# Antibody designs against a bacterial HIT domain-containing protein

Target sequence: MSAGEIPVEFVFESSNLFAIKDIAPQAPTHILIIPKAHHENAAELSVNAPGVLSEMHGAAAKIAVDLNLDGYRSVFNTGASAGQSVFHAHLHILSGRPFAWPPG

Starting antibody Fv, numbered sequentially along each chain: VH: QVQLVQSGAEVKKPGSSVKVSCKASGYTSDRELFNWVRQAPGQGLEYLGIILLLLADTNYNEKFKGRVTITADKSTSTAYMELSSLRSEDTAVYYCARSYPDKDVPNDFLGVWGQGTMVTVSS VL: DVVMTQSPLSLPVTLGQPASISCRSSQSLLDQFGKQYLYWFQQRPGQSPRRLIYQASNRASGVPDRFSGSGSGTDFTLKISRVEAEDVGVYYCMQARQFPPTFGQGTKLEIK

Predicted structure:
């Protein structure tokens, strides 16, 4: 698990979303929830597709139940200075280890 | 169905770099992953790395980290593998292979392979 | 990395007879949901690898039913019930439980 799992199947799929395990995970559970349609970031989602943004968080909750997660941290990176390197919105779900403050 | 077509054979000198392309055609998706695997003459298979086309998210076999770079162009469904600081032991056939982790079509992991690209490194 | 060990490395077989190839991993390939991240590939002379078996025991589409996979945890077997001339080539097991995926050394199947 520490060396990372290979995304051999989607964790979740719906008409608007899909979810996969991150290829280079930063936690024992690291899942990406991704809208099928292109939106640059969460800010754009909130304006142009608020229903999809809501569905992404609902998917996180369902995945947490299905995988019996004890808690999880949700992360959007918005803009290059916050670590966004690909301008297609995706929600990181991190679980399975203690998460500290500050984040990052 | 999906087909993977790779760029042609290359002859390189030690210390140079090579970049191999892998283009998917047919029923393609930007949600697919490209894997790179190589095989030295008369030898077994060795995994290099992977890229998720949509997000350009990558991971590399630590053996090659620092020398291998995998990139993608999702508009053309093409992945690229670049290997730098070439040595004679890098002489091999380089394969790309596709993964599509669909819940409805499970286990399409390494189910489609390109034809291979021979890279020869000689002085 | 997970080490994959195949035996035998060379397998001469008479046409129509069964063949069996063993693969052992240095770590369990079983996940918490009961899935087994073990794959088998065939490479015919001069060709790209072809997936035969996924998740230890499932035949890939288009693979003849004379091929079967079995095993659990760290010990896996590929069987060919009746070897045909087209089965000549090298067979590889591979684990996909832990990155990077790693292959066995290969088993060269020949008709004697």
């Amino acid at each position: 698990m520490s060396a990372g799992e290979i995304p051999v199947e989607f964790v979740f799929e719906s008409s608007n979303l899909f979810a996969i395990k991150d290829i280079a995970p930063q936690a024992p559970t690291h899942i990406l929830i991704i809208p099928k349609a292109h939106h640059e970031n969460a800010a754009e989602l909130s304006v142009n597709a608020p229903g999809v943004l809501s569905e992404m968080h609902g998917a996180a909750a369902k995945i947490a139940v299905d995988l019996n997660l004890d808690g999880y941290r949700s992360v959007f990176n918005t803009g290059a200075s916050a670590g966004q390197s690909v301008f297609h919105a995706h929600l990181h779900i991190l679980s399975g280890r203690p998460f500290a403050w500050p984040p990052g | 169905q999906v087909q993977l077509v790779q760029s042609g054979a290359e002859v390189k000198k030690p210390g140079s770099s090579v970049k191999v392309s892998c283009k998917a055609s047919g029923y393609t998706s930007d949600r697919e992953l490209f894997n790179w695997v190589r095989q030295a003459p008369g030898q077994g298979l060795e995994y290099l790395g992977i890229i998720l086309l949509l997000l350009a998210d990558t991971n590399y076999n630590e053996k090659f980290k620092g020398r291998v770079t995998i990139t993608a162009d999702k508009s053309t469904s093409t992945a690229y593998m670049e290997l730098s600081s070439l040595r004679s032991e890098d002489t091999a056939v380089y394969y790309c292979a596709r993964s599509y982790p669909d819940k409805d079509v499970p286990n399409d992991f390494l189910g489609v392979w390109g034809q291979g690209t021979m890279v020869t490194v000689s002085s | 990395d997970v080490v994959m060990t195949q035996s035998p490395l060379s397998l001469p077989v008479t046409l129509g007879q069964p063949a069996s190839i063993s693969c052992r991993s240095s770590q369990s390939l079983l996940d918490q949901f009961g899935k087994q991240y073990l794959y088998w590939f065939q490479q015919r002379p001069g060709q790209s690898p072809r997936r035969l078996i996924y998740q230890a025991s499932n035949r890939a589409s288009g693979v003849p039913d004379r091929f079967s996979g079995s095993g659990s945890g760290t010990d896996f077997t590929l069987k060919i019930s009746r070897v045909e001339a087209e089965d000549v080539g090298v067979y590889y097991c591979m684990q996909a439980r832990q990155f990077p995926p790693t292959f066995g050394q290969g088993t060269k199947l020949e008709i004697k």

All structures and outcomes described here were computed, and none was measured in an experiment.

## The CDR loops of both chains

Heavy-chain Ile51Met/Asp102Lys/Lys103Phe with light-chain Phe99Gln was predicted to leave stability about unchanged. Heavy-chain Lys102 removed a like-charge pairing with target Glu13, while Phe103 traded a hydrogen bond to target Val11 for contact with Phe12. Light-chain Gln99 added a hydrogen bond to the backbone of target Ile23. Gains and losses may have cancelled, and the starting design remained the current lead.

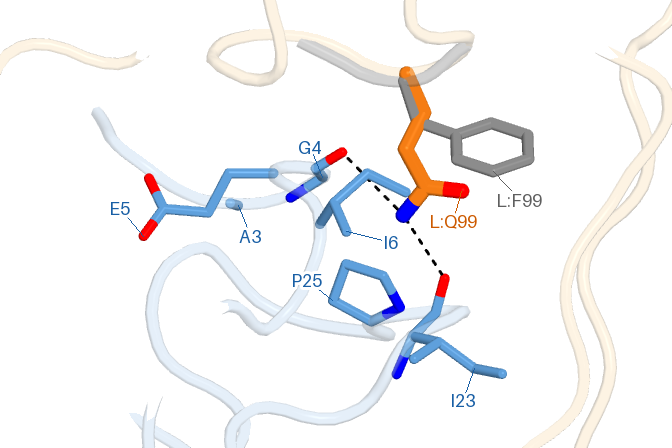
Light-chain Phe99Gln near target Gly4, Ile6 and Ile23, with the old side chain gray, the new one orange and target residues blue. Each close-up shows one of several predicted models, with close polar atoms joined by dashes; the text goes by what most predictions agree on, which may be fewer bonds.

Light-chain Ala60Asp was predicted to be harmless but no help, and was not kept. Neither side chain at this CDR-L2 position made lasting contact with the target, which probably explains the indifference.

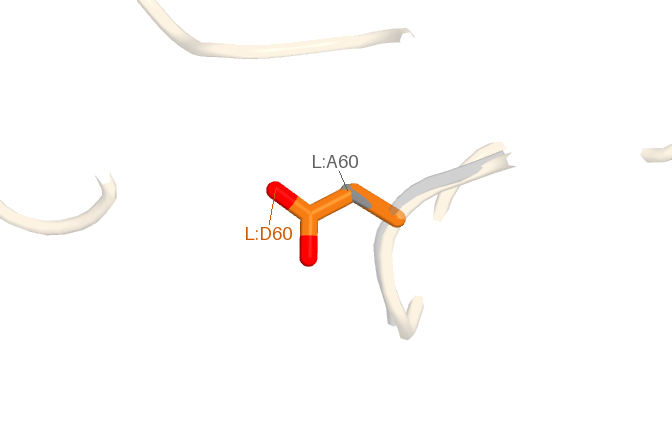
Light-chain Ala60Asp, with no target residue near enough to draw.

Heavy-chain Leu33Phe/Leu52Phe was predicted to stabilize the complex and became the current lead. In CDR-H1, Leu33 had only grazed the target, whereas Phe33 rested against target Pro7, Ile20 and Ile23. In CDR-H2, position 52 extended its reach from target Ile20 to Phe18 and Ile34 as well. The larger rings probably filled this hydrophobic surface better, though their contributions were not separated.

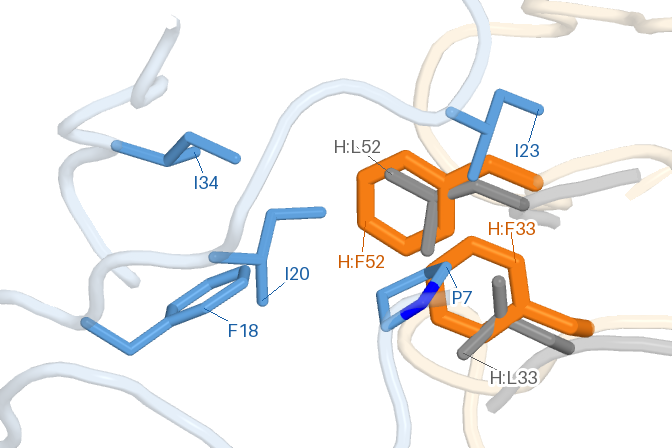
Heavy-chain Leu33Phe/Leu52Phe with target Pro7, Phe18, Ile20, Ile23 and Ile34.

Heavy-chain Leu55Gln/Phe109Leu was predicted to be very harmful and was dropped. In the current lead, heavy-chain Leu55 lay against target His90, and heavy-chain Phe109 covered target Ile6 and Val8. The variant could not be placed reliably, so lost hydrophobic packing was only a plausible explanation.

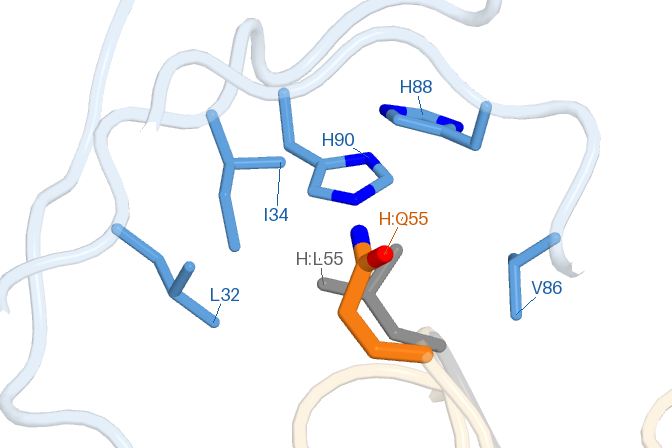
Heavy-chain Leu55Gln with target Val86, His88 and His90.

Light-chain Arg97Lys/Gln98Leu made little predicted difference and was not carried forward. Arg97 in CDR-L3 had formed a salt bridge with target Glu5, while both new residues merely brushed the target's N-terminal segment. That bridge therefore seemed dispensable here.

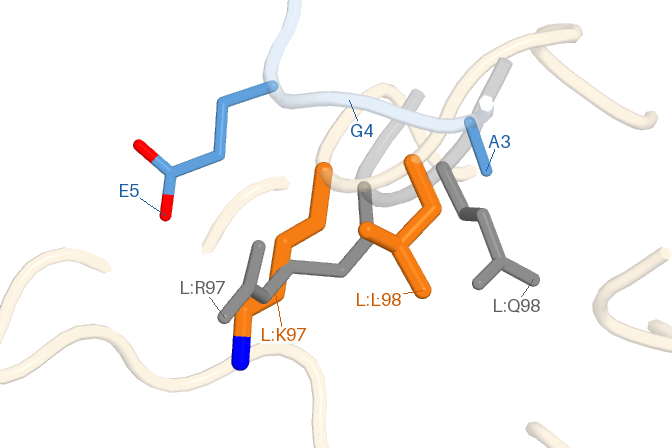
Light-chain Arg97Lys/Gln98Leu beside target Ala3, Gly4 and Glu5.

## Around the target's strands and neighboring loops

Heavy-chain Phe33Tyr was predicted to be harmless, without displacing the current lead. Tyrosine met the same target residues, Pro7, Ile20 and Ile23, suggesting that the ring did the work and the hydroxyl added little.

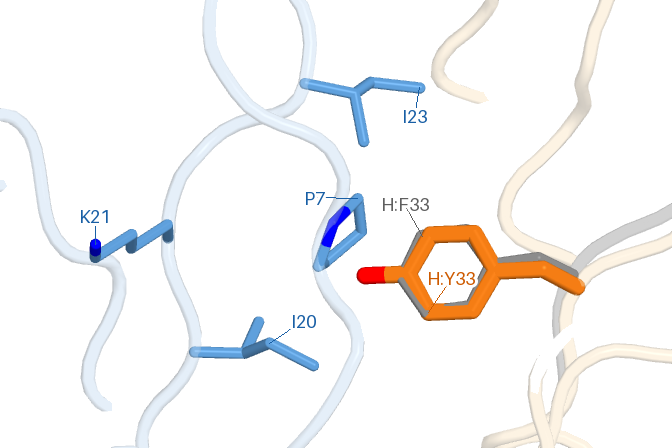
Heavy-chain Phe33Tyr with target Pro7, Ile20 and Ile23.

Heavy-chain Leu55Ile/Asp57Ala was predicted to destabilize the complex greatly and was discarded. Ile55 kept contact with target His90 and added Val86. Ala57 removed a negative charge near target Asp22 but nearly lost touch with target Ile23. That packing may have mattered more than the repulsion, although neither replacement was tested alone.

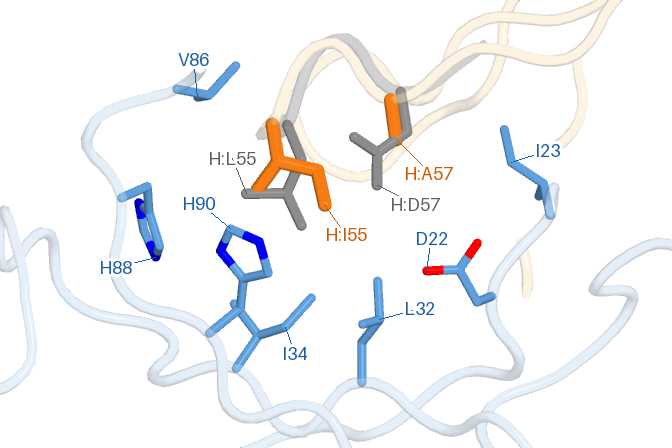
Heavy-chain Leu55Ile/Asp57Ala with target Asp22, Ile23, Val86 and His90.

Heavy-chain Asp57Arg with light-chain Phe99Tyr was predicted to be neutral, so the current lead stood. Heavy-chain Arg57 stayed against target Ile23 and formed a salt bridge with Asp22, while light-chain Tyr99 preserved the contacts with target Gly4 and Ile6. Matching the charges brought no evident benefit in this pair.

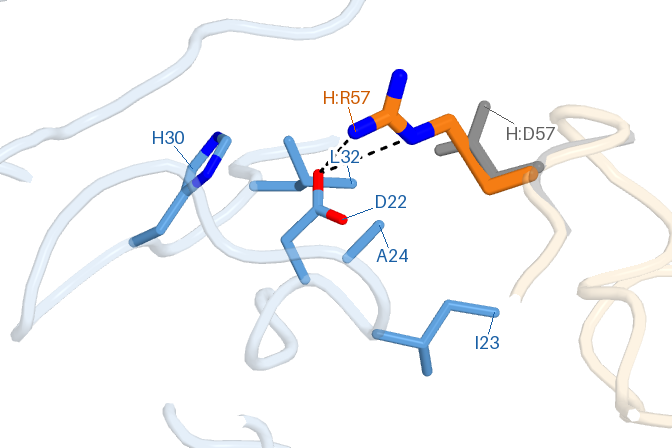
Heavy-chain Asp57Arg beside target Asp22 and Ile23.

The heavy-chain pair Phe33Ile/Pro101Val was predicted to be harmful and was set aside. Ile33 touched target Val8 in place of the patch formed by Pro7, Ile20 and Ile23. In CDR-H3, Val101 kept target Phe10 but exchanged Glu9 for Ile20. Losing either the aromatic ring or proline's backbone restraint could have been responsible.

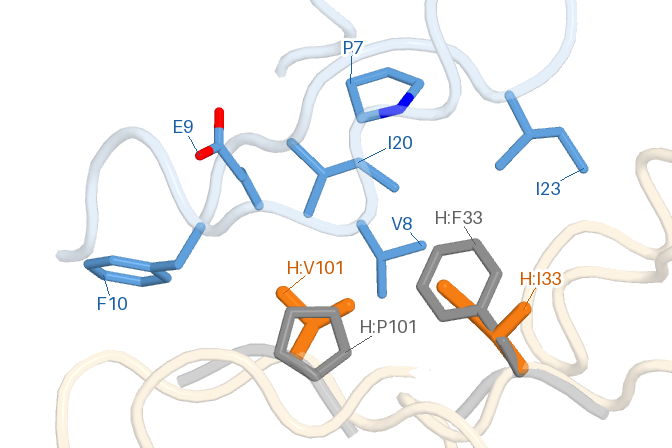
Heavy-chain Phe33Ile/Pro101Val with target Pro7, Val8, Phe10 and Ile20.

Heavy-chain Leu54Asn/Asn59Tyr/Pro101Ala/Asp102Asn was predicted to destabilize the complex severely and went no further. In the current lead's heavy chain, Leu54 contacted target Phe18 and His88, Asn59 hydrogen-bonded to the backbone of target Ile23, and Pro101 met target Glu9 and Phe10. No trustworthy arrangement emerged for the variant, so the damage could not be traced to any one contact.

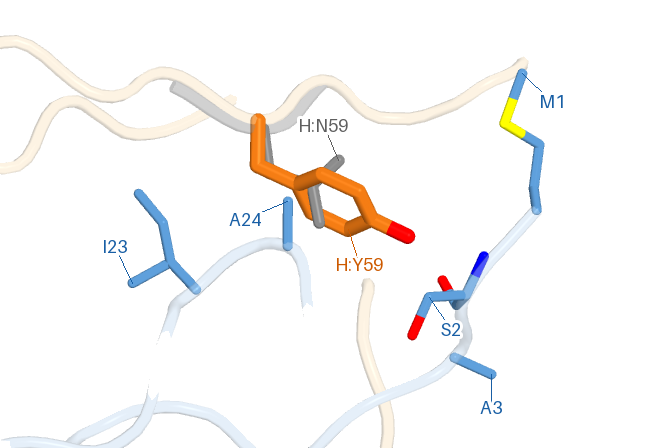
Heavy-chain Asn59Tyr, overlaid on the current lead's pose, near target Ile23 and Ala24.

Heavy-chain Leu54Gly/Leu55Val/Pro101Thr/Asn107Asp was predicted to be very harmful and was rejected. Gly54 lost target Phe18 and scarcely reached His88, Thr101 lost target Phe10, and Asp107 made no lasting contact. Val55 touched more of the target, adding Ile34 and Val86, but this apparently could not offset the thinner cover over the target's aromatic residues.

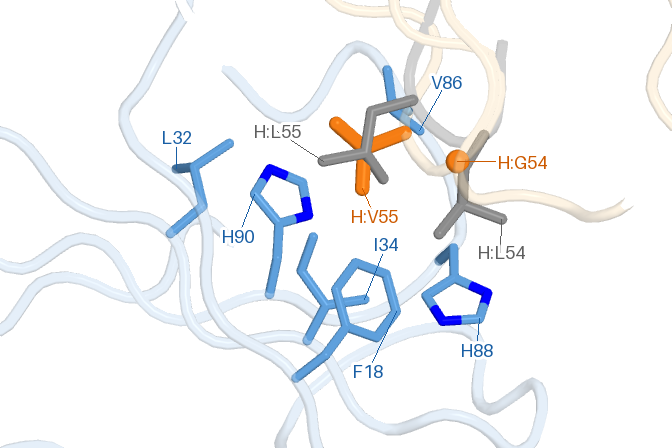
Heavy-chain Leu54Gly/Leu55Val with target Phe18, Ile34, His88 and His90.

On its own, heavy-chain Asp57Glu was predicted to be helpful, and this design became the current lead. Like aspartate, glutamate lay against target Ile23 and near the like charge of Asp22. Its extra methylene may have allowed a more comfortable fit, but the unchanged contacts did not explain the gain.

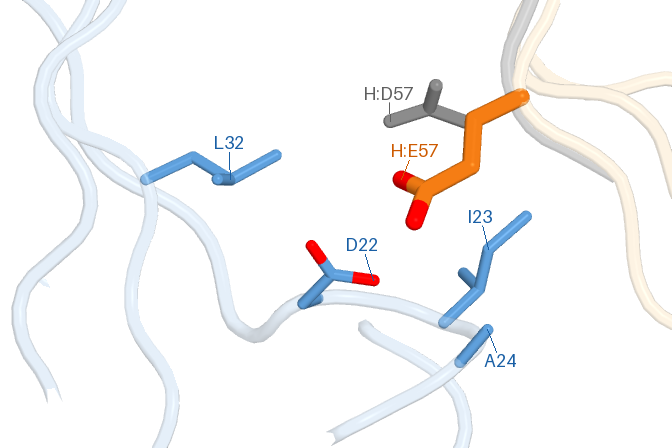
Heavy-chain Asp57Glu beside target Asp22, Ile23 and Ala24.

## CDR-H2 and the light-chain loops

Heavy-chain Glu57Asn with light-chain Phe99Tyr was predicted to destabilize the complex and was not kept. Heavy-chain Asn57 still touched target Ile23, now without the charge conflict. Light-chain Tyr99 kept target Ile6 but lost the backbone hydrogen bond with Gly4, which it had retained in the earlier tyrosine design. Either that loss or the shorter side chain at heavy-chain 57 may have contributed.

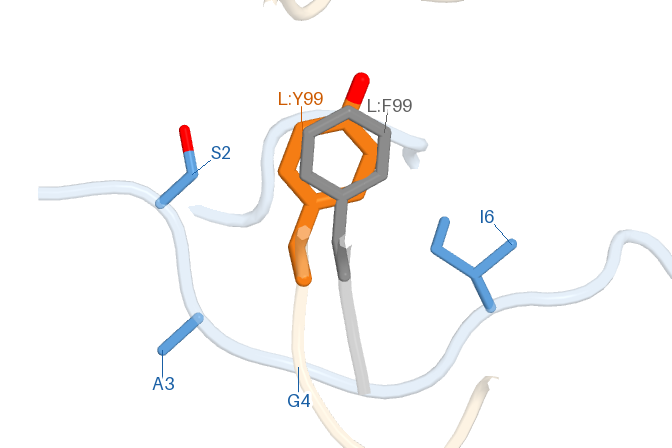
Light-chain Phe99Tyr with target Ser2, Ala3, Gly4 and Ile6.

Heavy-chain Phe52Trp/Ala56Met was predicted to be harmful, leaving the current lead in place. Trp52 still met target Phe18, Ile20 and Ile34, and Met56 made firmer contact with target Val86. The contacts gave no clear cause, though the added bulk may have fitted poorly.

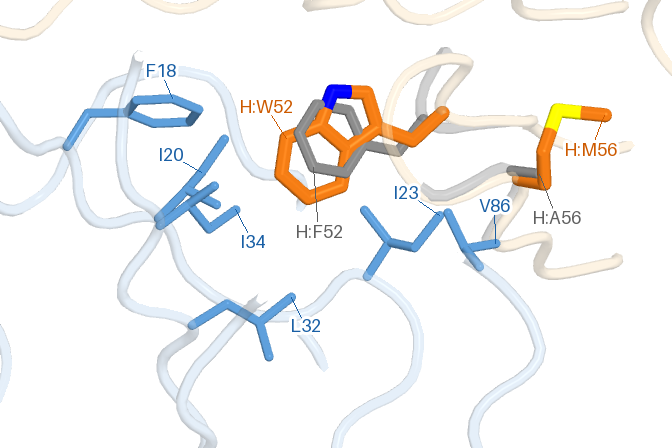
Heavy-chain Phe52Trp/Ala56Met with target Phe18, Ile20, Ile34 and Val86.

Heavy-chain Phe52Leu/Asn107Met was predicted to destabilize the complex and was dropped. Leu52 lost target Phe18 and Ile34 and only skimmed Ile20. Met107 leaned on target Val8 and Glu9 but lacked the backbone hydrogen bond that Asn107 had made with Val8. Both losses were plausible causes.

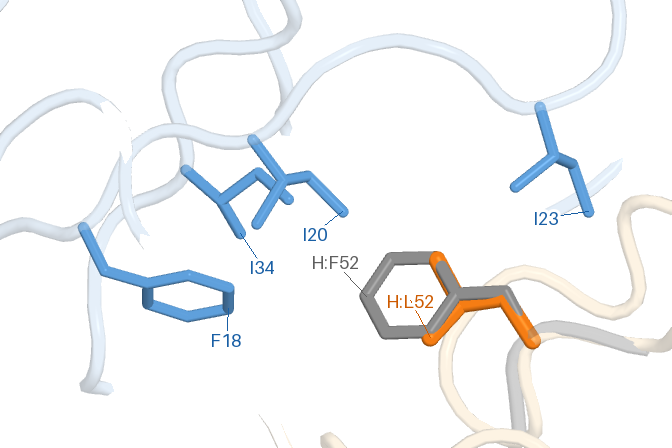
Heavy-chain Phe52Leu with target Phe18, Ile20, Ile23 and Ile34.

A design combining heavy-chain Phe33Leu/Phe52Leu with light-chain Ala60Ser/Ala96Gly was predicted to be harmful and was discarded. The restored leucines gave up most of the packing across target Pro7, Phe18, Ile23 and Ile34. The light-chain positions had little or no target contact before or after, so the missing rings were the likelier cause.

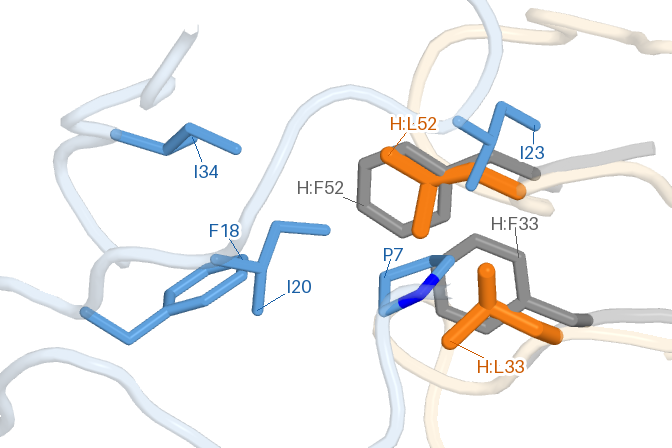
Heavy-chain Phe33Leu/Phe52Leu with target Pro7, Phe18, Ile20, Ile23 and Ile34.

Heavy-chain Leu55Ile with light-chain Gln32Glu/Ala96Gly/Phe99Trp was predicted to stabilize the complex and became the current lead. Light-chain Gln32 had only grazed target Leu67, whereas Glu32 formed a salt bridge with target Lys21 and touched Met1, despite the nearby negative charge of Glu5. Light-chain Trp99 shifted its backbone hydrogen bond from target Gly4 to Ala3 and lay against Gly4. Heavy-chain Ile55 kept target His90, and light-chain Gly96 remained peripheral. The new light-chain contacts offered a possible explanation, but no single replacement could be credited.

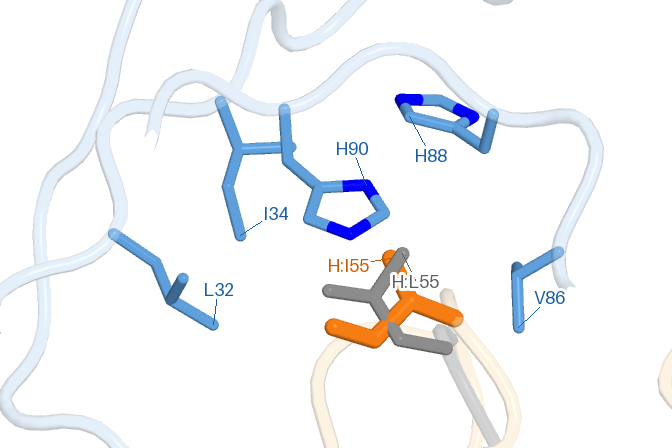
Heavy-chain Leu55Ile with target Ile34, Val86, His88 and His90.

## The whole interface

That design was the best overall and was predicted to form a far more stable complex than the starting antibody. It carried heavy-chain Leu33Phe/Leu52Phe/Leu55Ile/Asp57Glu and light-chain Gln32Glu/Ala96Gly/Phe99Trp. Confidence in its modelled interface was moderate.

Final sequence: VH: QVQLVQSGAEVKKPGSSVKVSCKASGYTSDREFFNWVRQAPGQGLEYLGIIFLLIAETNYNEKFKGRVTITADKSTSTAYMELSSLRSEDTAVYYCARSYPDKDVPNDFLGVWGQGTMVTVSS VL: DVVMTQSPLSLPVTLGQPASISCRSSQSLLDEFGKQYLYWFQQRPGQSPRRLIYQASNRASGVPDRFSGSGSGTDFTLKISRVEAEDVGVYYCMQGRQWPPTFGQGTKLEIK

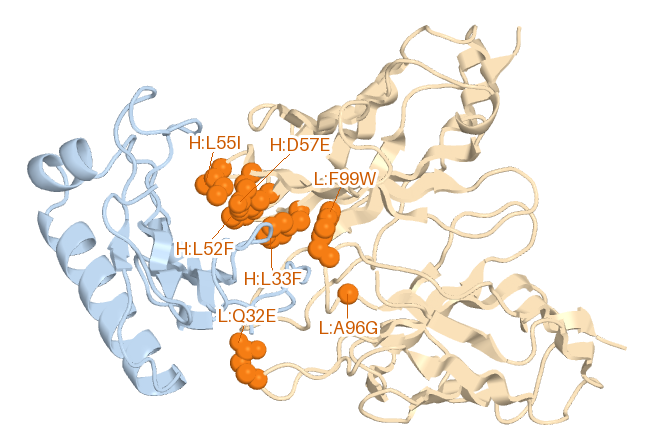
The final complex, with the target pale blue, the antibody pale orange and side chains that differ from the start as orange spheres.

The predictions favored aromatic cover of the target's hydrophobic patch at Pro7, Phe18, Ile20, Ile23 and Ile34. This meant phenylalanine or tyrosine at heavy-chain 33 and phenylalanine at heavy-chain 52. At heavy-chain 57 they favored glutamate against target Ile23, even beside Asp22. The best design also kept heavy-chain Leu54 and an aliphatic residue at 55 by target His88 and His90, along with heavy-chain Asn59, Pro101 and Phe109, although these were only ever changed in combinations. Light-chain Glu32 near target Lys21 and light-chain Trp99 along the target's N-terminus were favored as part of a group.

The predictions argued against designs that shrank the heavy-chain hydrophobic contacts or made them polar, and against enlarging heavy-chain 52 and 56 together. Removing a like-charge pairing or adding a salt bridge did not reliably help, so preserving close nonpolar packing appeared to be the better guide.